Q: How does a binder grip a site made largely of loops, where prolines and aromatic rings lie among acidic side chains? The target is the bacterial tautomerase PptA, and the binder is a nanobody, each numbered sequentially along its chain.

Target: MPHVDIKCFPRELTDEQKTALAADITEVLIRHLNSKESAVSVALTQVEPDAWQAVWDSEIAPQMAQLIKQPGYSM

Starting nanobody: QVQLQESGGGLVQAGGSLRLSCAASGSSSRFQYTGWYRQAPGKLRELVAAILGNGGTMYADSVKGRFTISRDNAKNTVYLQMNSLKAEDTAVYYCNAWLRIRGRYYDYWGQGTQVTVSS

Modelled complex:
């Protein structure tokens, strides 16, 4: 039952672009996690640049050693 | 309407310094984000440093302690002070800025400025 929570800076995305993004992520999870398509959920949350420090402090920095892909930057 | 102009690139010896400028025109609003990115031949464009609307900063790990980003709101200009330059810093440096207009974000890119670090 994979769940992906994407946080990114705001941007204009059409429904088609969101569908394509979700499909690509779902395909990756099927391949690497042996998930069924129907088991995958993908959320997209747009975060204002001024609020990114909170994302860094609560979700990135505290679990740095556990991330499977680490950011190349620090705050 | 909004335009970003980078300047200050050039050829410099390893261990030297440069200051890049990103001057914005066509808007009186303060950007919510201004970032410097760089791209070397055959590589992906990567974040170097960024400054947020609230003054918070981000640095790539490879430049932290050597580069400093700053902003002059009166001149609508963001600076990247690059000290202790290394050959690996050779790249085209691009300025990127995000501006909110009537609830929507727009991002802008400059044309880039070449930085070449020789040994």
């Amino acid at each position: 039952m994979p769940h992906v929570d994407i946080k990114c800076f705001p941007r204009e995305l059409t429904d088609e672009q969101k569908t394509a993004l979700a499909a690509d992520i779902t395909e990756v999870l099927i391949r690497h996690l042996n998930s069924k398509e129907s088991a995958v959920s993908v959320a997209l949350t747009q975060v204002e640049p001024d609020a990114w420090q909170a994302v860094w402090d609560s979700e990135i920095a505290p679990q740095m050693a556990q991330l499977i892909k680490q950011p190349g930057y620090s705050m | 309407q909004v335009q970003l102009q980078e300047s200050g690139g050039g050829l410099v010896q390893a261990g030297g310094s440069l200051r890049l400028s990103c001057a914005a025109s066509g808007s009186s609003s303060r950007f919510q984000y201004t970032g410097w990115y760089r791209q070397a031949p055959g590589k992906l464009r990567e974040l170097v440093a960024a400054i947020l609307g609230n003054g918070g900063t981000m640095y790539a790990d490879s430049v932290k302690g050597r580069f400093t980003i700053s902003r002059d709101n009166a001149k609508n200009t963001v600076y990247l002070q690059m000290n202790s330059l290394k050959a690996e810093d050779t790249a085209v440096y691009y300025c990127n800025a995000w501006l909110r207009i009537r609830g929507r974000y727009y991002d802008y890119w400059g044309q880039g400025t070449q930085v070449t670090v020789s040994s």

A: It has to cover the rings while giving the acids polar partners. At the start, CDR1 rests on target F9 and P49, CDR2 and nearby framework reach target D50 and the G72–M75 tail, and CDR3 spans target P10, E12 and E48. All structures and binding effects here, however reasonable they look, are computed rather than measured.

Q: The first step is L52→V/G53→M in CDR2. L52 lies against target P49, and the G53 backbone hydrogen-bonds to target D50. What happens?

A: The ranking hardly moves, so the starting design stays. Both contacts survive, the hydrogen bond presumably because it needs no particular side chain.

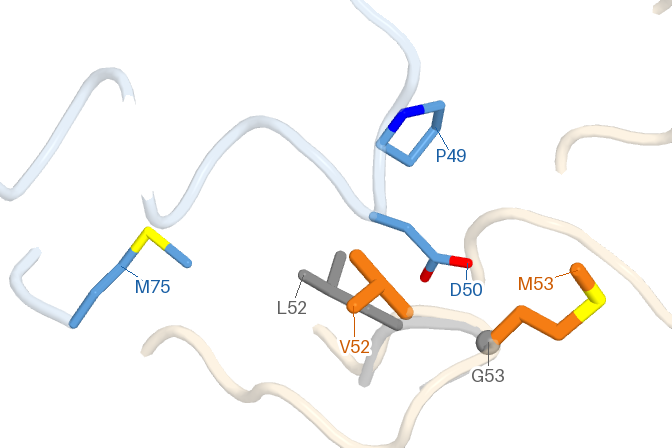
L52→V/G53→M near target P49, D50 and M75, with old side chains gray, new ones orange and target residues blue. Each close-up shows one of several predicted models, with close polar atoms joined by dashes; the text counts only contacts that most of the models share.

Q: And N54→K/Y105→W? N54 hydrogen-bonds with target D50, while Y105 in CDR3 covers target P10, E48 and P49 and hydrogen-bonds to that glutamate.

A: This ranks higher and becomes the best design so far. K54 keeps its backbone bond to D50, W105 covers the same patch, and binder Q32 now meets target P49. The old side-chain hydrogen bonds disappear, but a broader ring or a positive charge beside an acid may outweigh them.

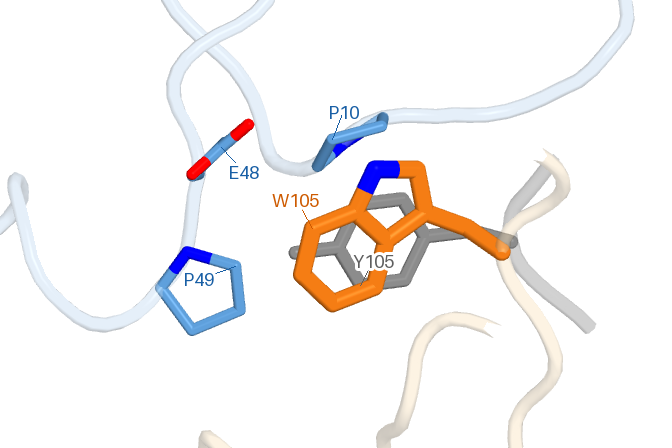
Y105→W beside target P10, E48 and P49.

Q: What about K54→D/W98→Q/W105→V? That replaces both new residues, plus CDR3's W98, which leans on target F9 and P10.

A: It brings a large predicted loss, with no reliable placement of the nanobody. Aspartate may repel target D50, and valine may be too small to cover the prolines, but the effects cannot be separated here.

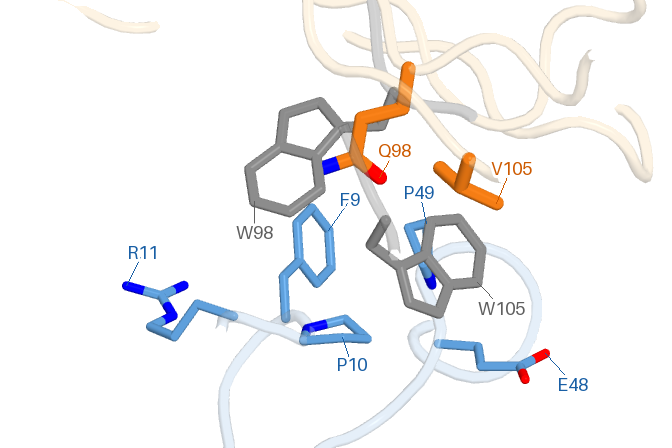
W105→V and W98→Q laid onto the earlier pose, near target F9, P10, E48 and P49.

Q: G56 in CDR2 only grazes target Q53. What does G56→S do?

A: The score is essentially level, and glycine stays. Serine also just brushes Q53, so its hydroxyl seems to add little.

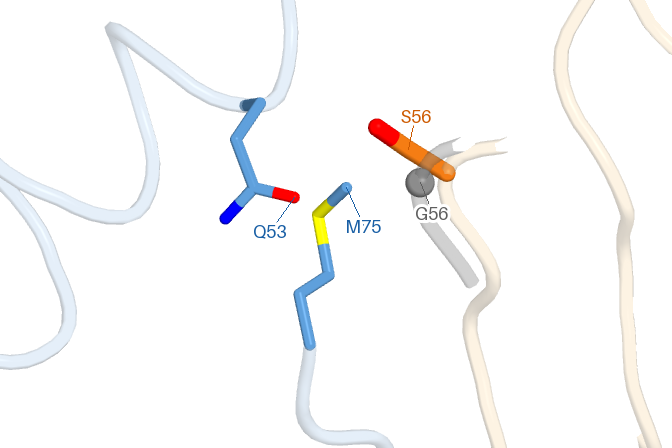
G56→S near target Q53 and M75.

Q: Suppose W98→Q comes alone, taking the ring off target F9 and P10?

A: The modelled interaction gets stronger, and Q98 is carried forward. It hardly reaches F9, but binder R104 regains a salt bridge to target E12, and the W105 backbone hydrogen-bonds to the same acid. Removing bulk may let CDR3 settle more comfortably.

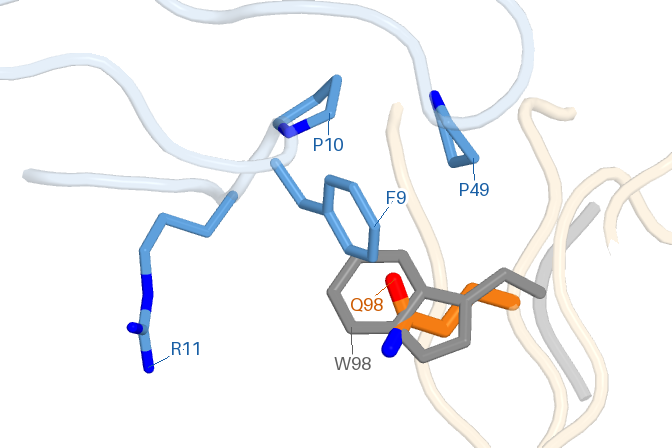
W98→Q beside target F9, P10, R11 and P49.

Q: Next is K54→N/Y59→Q, both in CDR2. K54 holds target D50, and Y59 pairs backbone to backbone with target S74. How does it fare?

A: It ranks far worse, and neither new residue keeps a lasting hold on the target. Both could in principle make the same backbone bonds, so the size of the drop is unexplained.

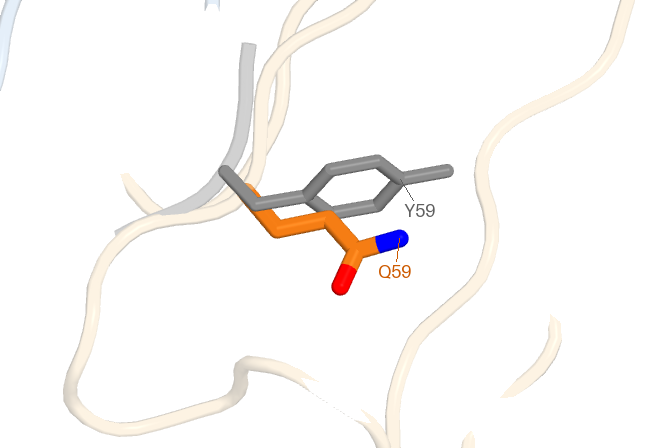
Y59→Q, with the old binder laid onto the new pose.

Q: How about K54→N/G56→Q/W105→V? K54 meets target D50, G56 now has no stable partner, and W105 touches target P10, E12 and P49.

A: The variant is far inferior by the score, and its position on the target is uncertain. Losing the broad ring at 105 is again a suspect, though the other mutations may contribute.

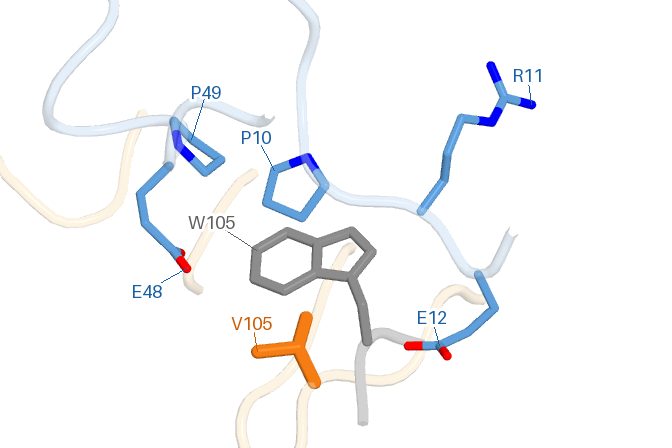
W105→V laid onto the earlier pose, near target P10, E12, E48 and P49.

Q: M58 in CDR2 nestles among target W52, Y73 and M75, Q98 skims target F9, and R104 pairs with target E12. What comes of M58→W/Q98→Y/R104→E?

A: A steep predicted loss follows, without a trustworthy structure. Glutamate would face another acid, and the larger rings might crowd the interface, but these are inferences from chemistry alone.

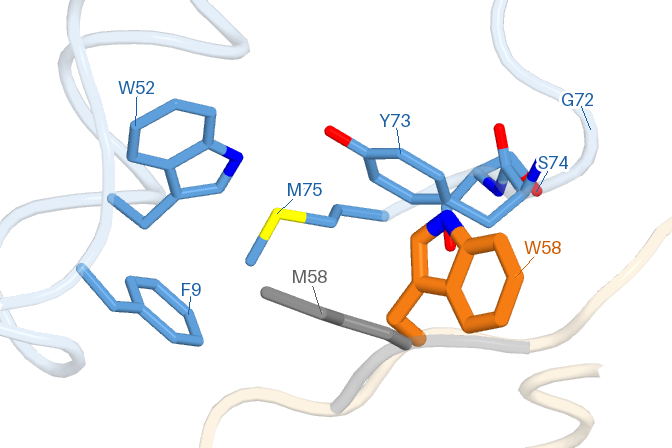
M58→W laid onto the earlier pose, near target W52, Y73 and M75.

Q: What does K54→N do by itself, where lysine lies against target D50?

A: It ranks lower, so lysine stays. Asparagine adds a hydrogen bond to the D50 backbone, yet binder R104 loses its close fit against target E12. In this setting, the positive charge may be worth more than the added bond.

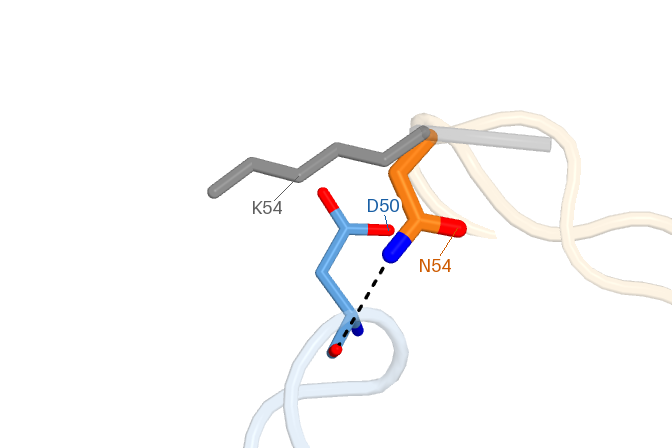
K54→N beside target D50.

Q: L52 currently touches target P49 and D50. What follows from L52→P?

A: The modelled interaction gets much weaker. Proline still meets P49 and makes a backbone bond with D50, but binder G53 loses its bond to that aspartate and K54 no longer rests against it. The rigid ring probably distorts the CDR2 turn.

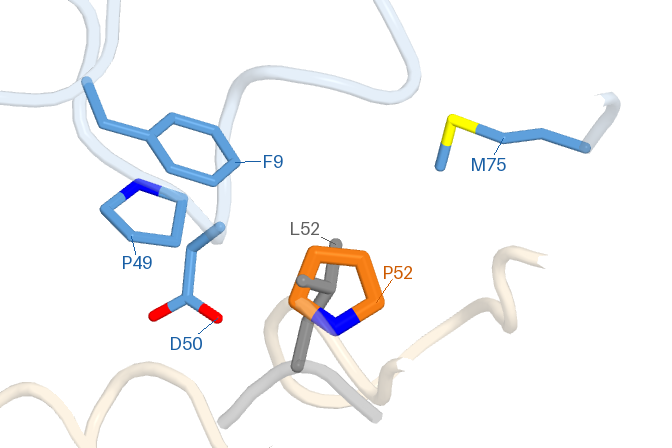
L52→P near target F9, P49, D50 and M75.

Q: And L52→K/K54→H/M58→Y? The first two positions sit at target P49 and D50, the third against target W52, Y73 and M75.

A: That ranks far below the best design so far, and no dependable arrangement emerges. Putting a charge against proline, giving up the lysine at 54 or stiffening the side chain at 58 could each be costly.

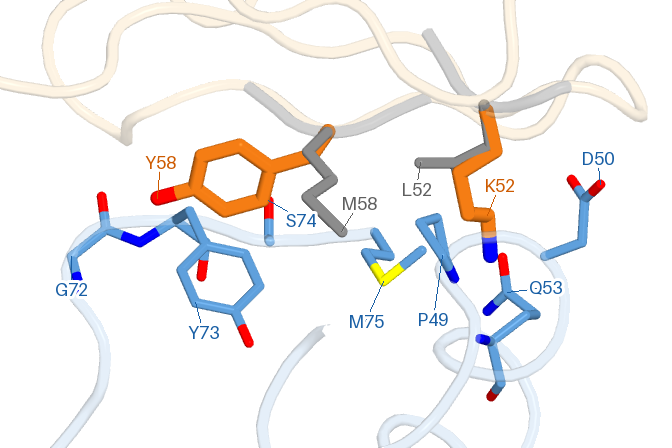
M58→Y and L52→K laid onto the earlier pose, near target P49, D50, Y73 and M75.

Q: G53→N/K54→R/M58→F changes the residues bonded to target D50, along with that same methionine. What is the result?

A: It is inferior by the score and is dropped. The backbone bonds persist, and F58 touches target W52, Y73 and M75 as methionine does, so the contacts do not reveal why.

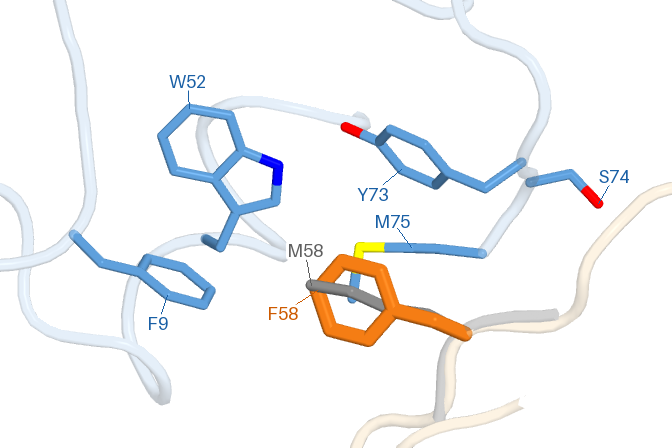
M58→F among target F9, W52, Y73 and M75.

Q: Then comes K54→N/Q98→L/I101→L. K54 contacts target D50, Q98 only just reaches target F9, and I101 in CDR3 has no regular partner. Where does it land?

A: It is superior by the score, and all three mutations are kept. L98 sits against F9, N54 bonds to the D50 backbone, and L101 stays clear of the target. Since K54→N alone is a predicted loss, a moderately sized hydrophobic group on F9 is the likeliest explanation, though an indirect effect of L101 is possible.

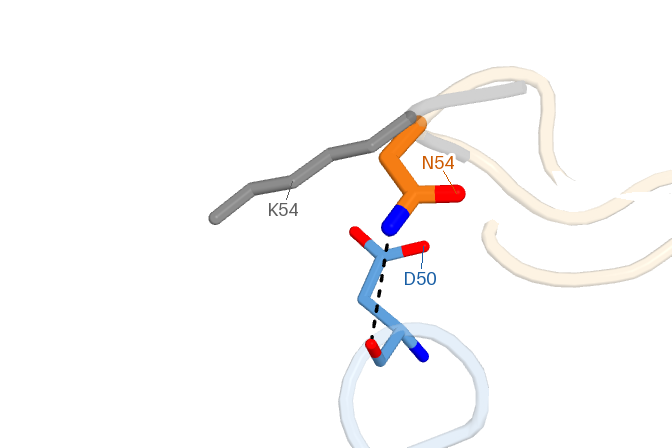
K54→N next to target D50.

Q: What of Q32→N/G53→A? Q32 in CDR1 rests on target P49, and G53 bonds to target D50.

A: The two designs rank about equally, so neither mutation is adopted. A53 keeps the backbone bond, the shorter N32 only skims P49 and D50, and binder M58 slips off target Y73, apparently at little net cost.

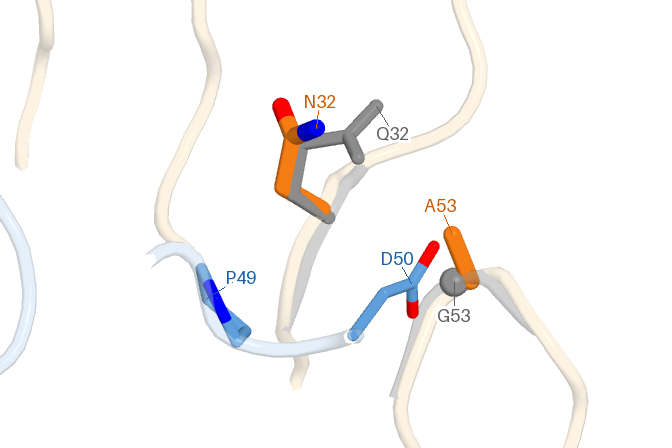
Q32→N/G53→A near target P49 and D50.

Q: With N54 bonded to target D50 and L98 against target F9, how does N54→V/L98→I compare?

A: It ranks worse. I98 still meets F9, but valine cannot make asparagine's side-chain bond to the D50 backbone. That loss, or the branched shape of either new residue, may outweigh new hydrogen bonds from binder Q32 to target E48 and D50.

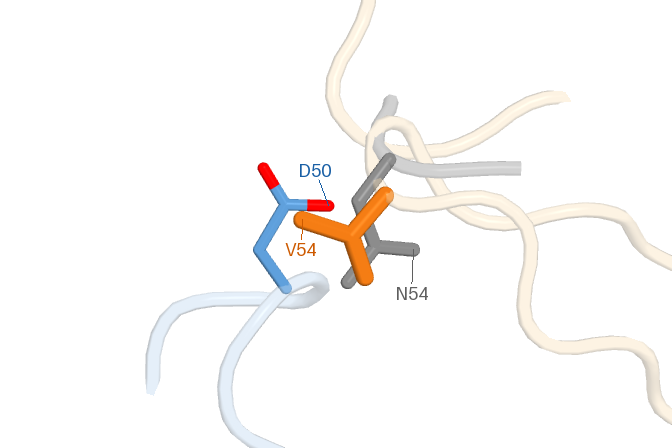
N54→V beside target D50.

Q: And L98→W/W105→V, where leucine touches target F9 and tryptophan covers target P10, E48 and P49?

A: The predicted loss is large. W98 lies on P10 and P49 instead of F9, while V105 holds target P10 and E12 but gives up E48 and P49. Moving the big ring to 98 does not appear to replace it at 105.

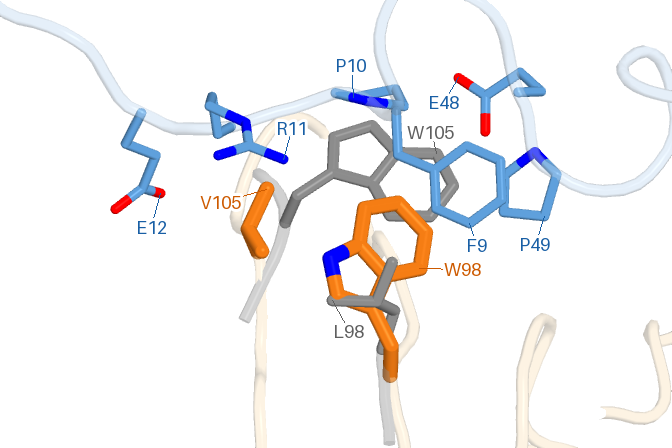
W105→V and L98→W near target F9, P10, E12, E48 and P49.

Q: What about Y59→Q alone, at the backbone pairing with target S74?

A: There is no appreciable change in rank, and tyrosine stays. The pairing holds, binder D61 gains contact with target Y73, and binder K64 loses its bond to S74. In this design, the backbone at 59 seems to matter more than the ring.

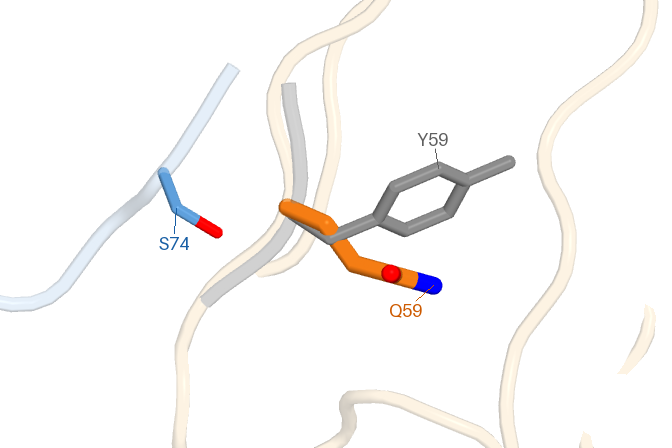
Y59→Q beside target S74.

Q: D107 in CDR3 makes no sustained contact with the target. What does D107→E do?

A: It comes out roughly even and is not kept. The longer side chain forms a salt bridge with target R11, and binder D61 closes against target G72. The new ion pair may only repay the cost of shedding water.

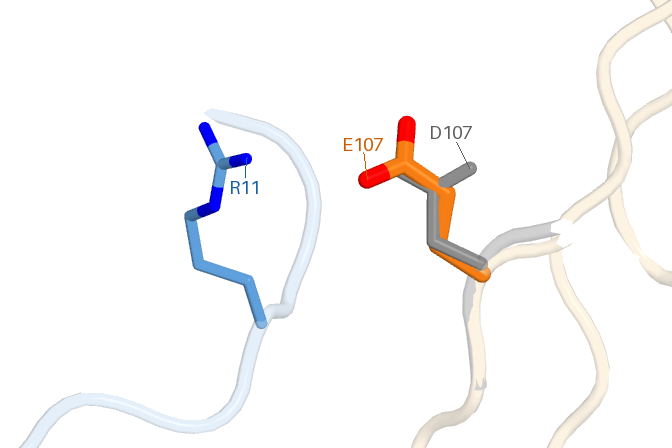
D107→E beside target R11.

Q: L52 rests on target P49, and R104 forms a salt bridge with target E12. What happens with L52→N/R104→N?

A: The modelled interaction weakens. N52 hydrogen-bonds to the P49 backbone and touches target D50, but N104 scarcely reaches E12, and binder M58 leaves target W52. The lost salt bridge is a plausible cause, though it is not isolated.

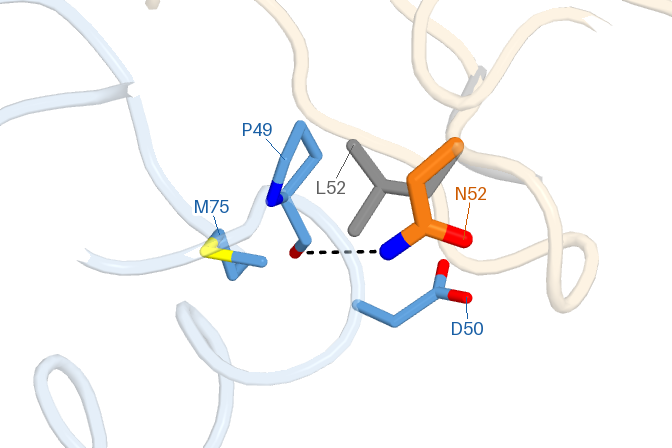
L52→N near target P49, D50 and M75.

Q: Which design is best overall?

A: The one from the K54→N/Q98→L/I101→L step. Its net difference from the start is W98→L/I101→L/Y105→W. It ranks far higher than the starting design, and its interface is predicted with moderate confidence.

Final nanobody: QVQLQESGGGLVQAGGSLRLSCAASGSSSRFQYTGWYRQAPGKLRELVAAILGNGGTMYADSVKGRFTISRDNAKNTVYLQMNSLKAEDTAVYYCNALLRLRGRWYDYWGQGTQVTVSS

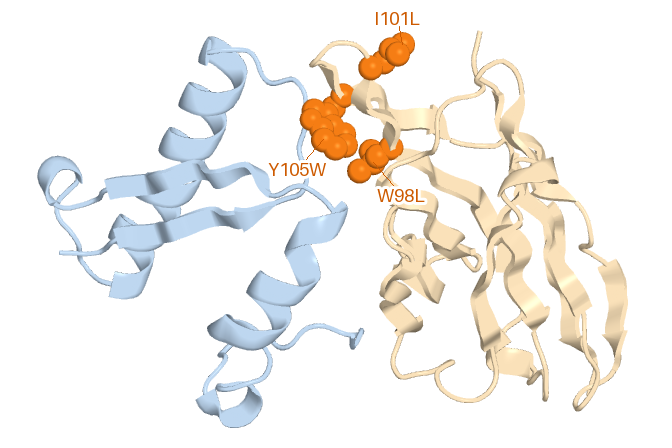
The final complex, with the target pale blue, the binder pale orange and side chains that differ from the start as orange spheres.

Q: So what does this target want from a binder?

A: In CDR3, the predictions favor a broad aromatic at 105 over target P10 and P49, a medium-sized side chain such as leucine at 98 against target F9, and arginines at 100 and 104 facing target E48 and E12. Binder Q32 and Y33 help cover target P49.

In CDR2, they favor an aliphatic residue at 52 and a turn whose backbone reaches target D50, with lysine or asparagine at 54. Lysine ranks higher in the direct comparison, although the best design carries asparagine. The target's tail is held by hydrophobic contacts from binder L47 and M58 and by backbone bonds from 59 and 61.

The predictions argue against proline at 52. They also disfavor valine at 105, rings at 58 and acids at 54 or 104, though these appear only alongside other mutations. An extra hydrogen bond or salt bridge does not by itself ensure a predicted gain.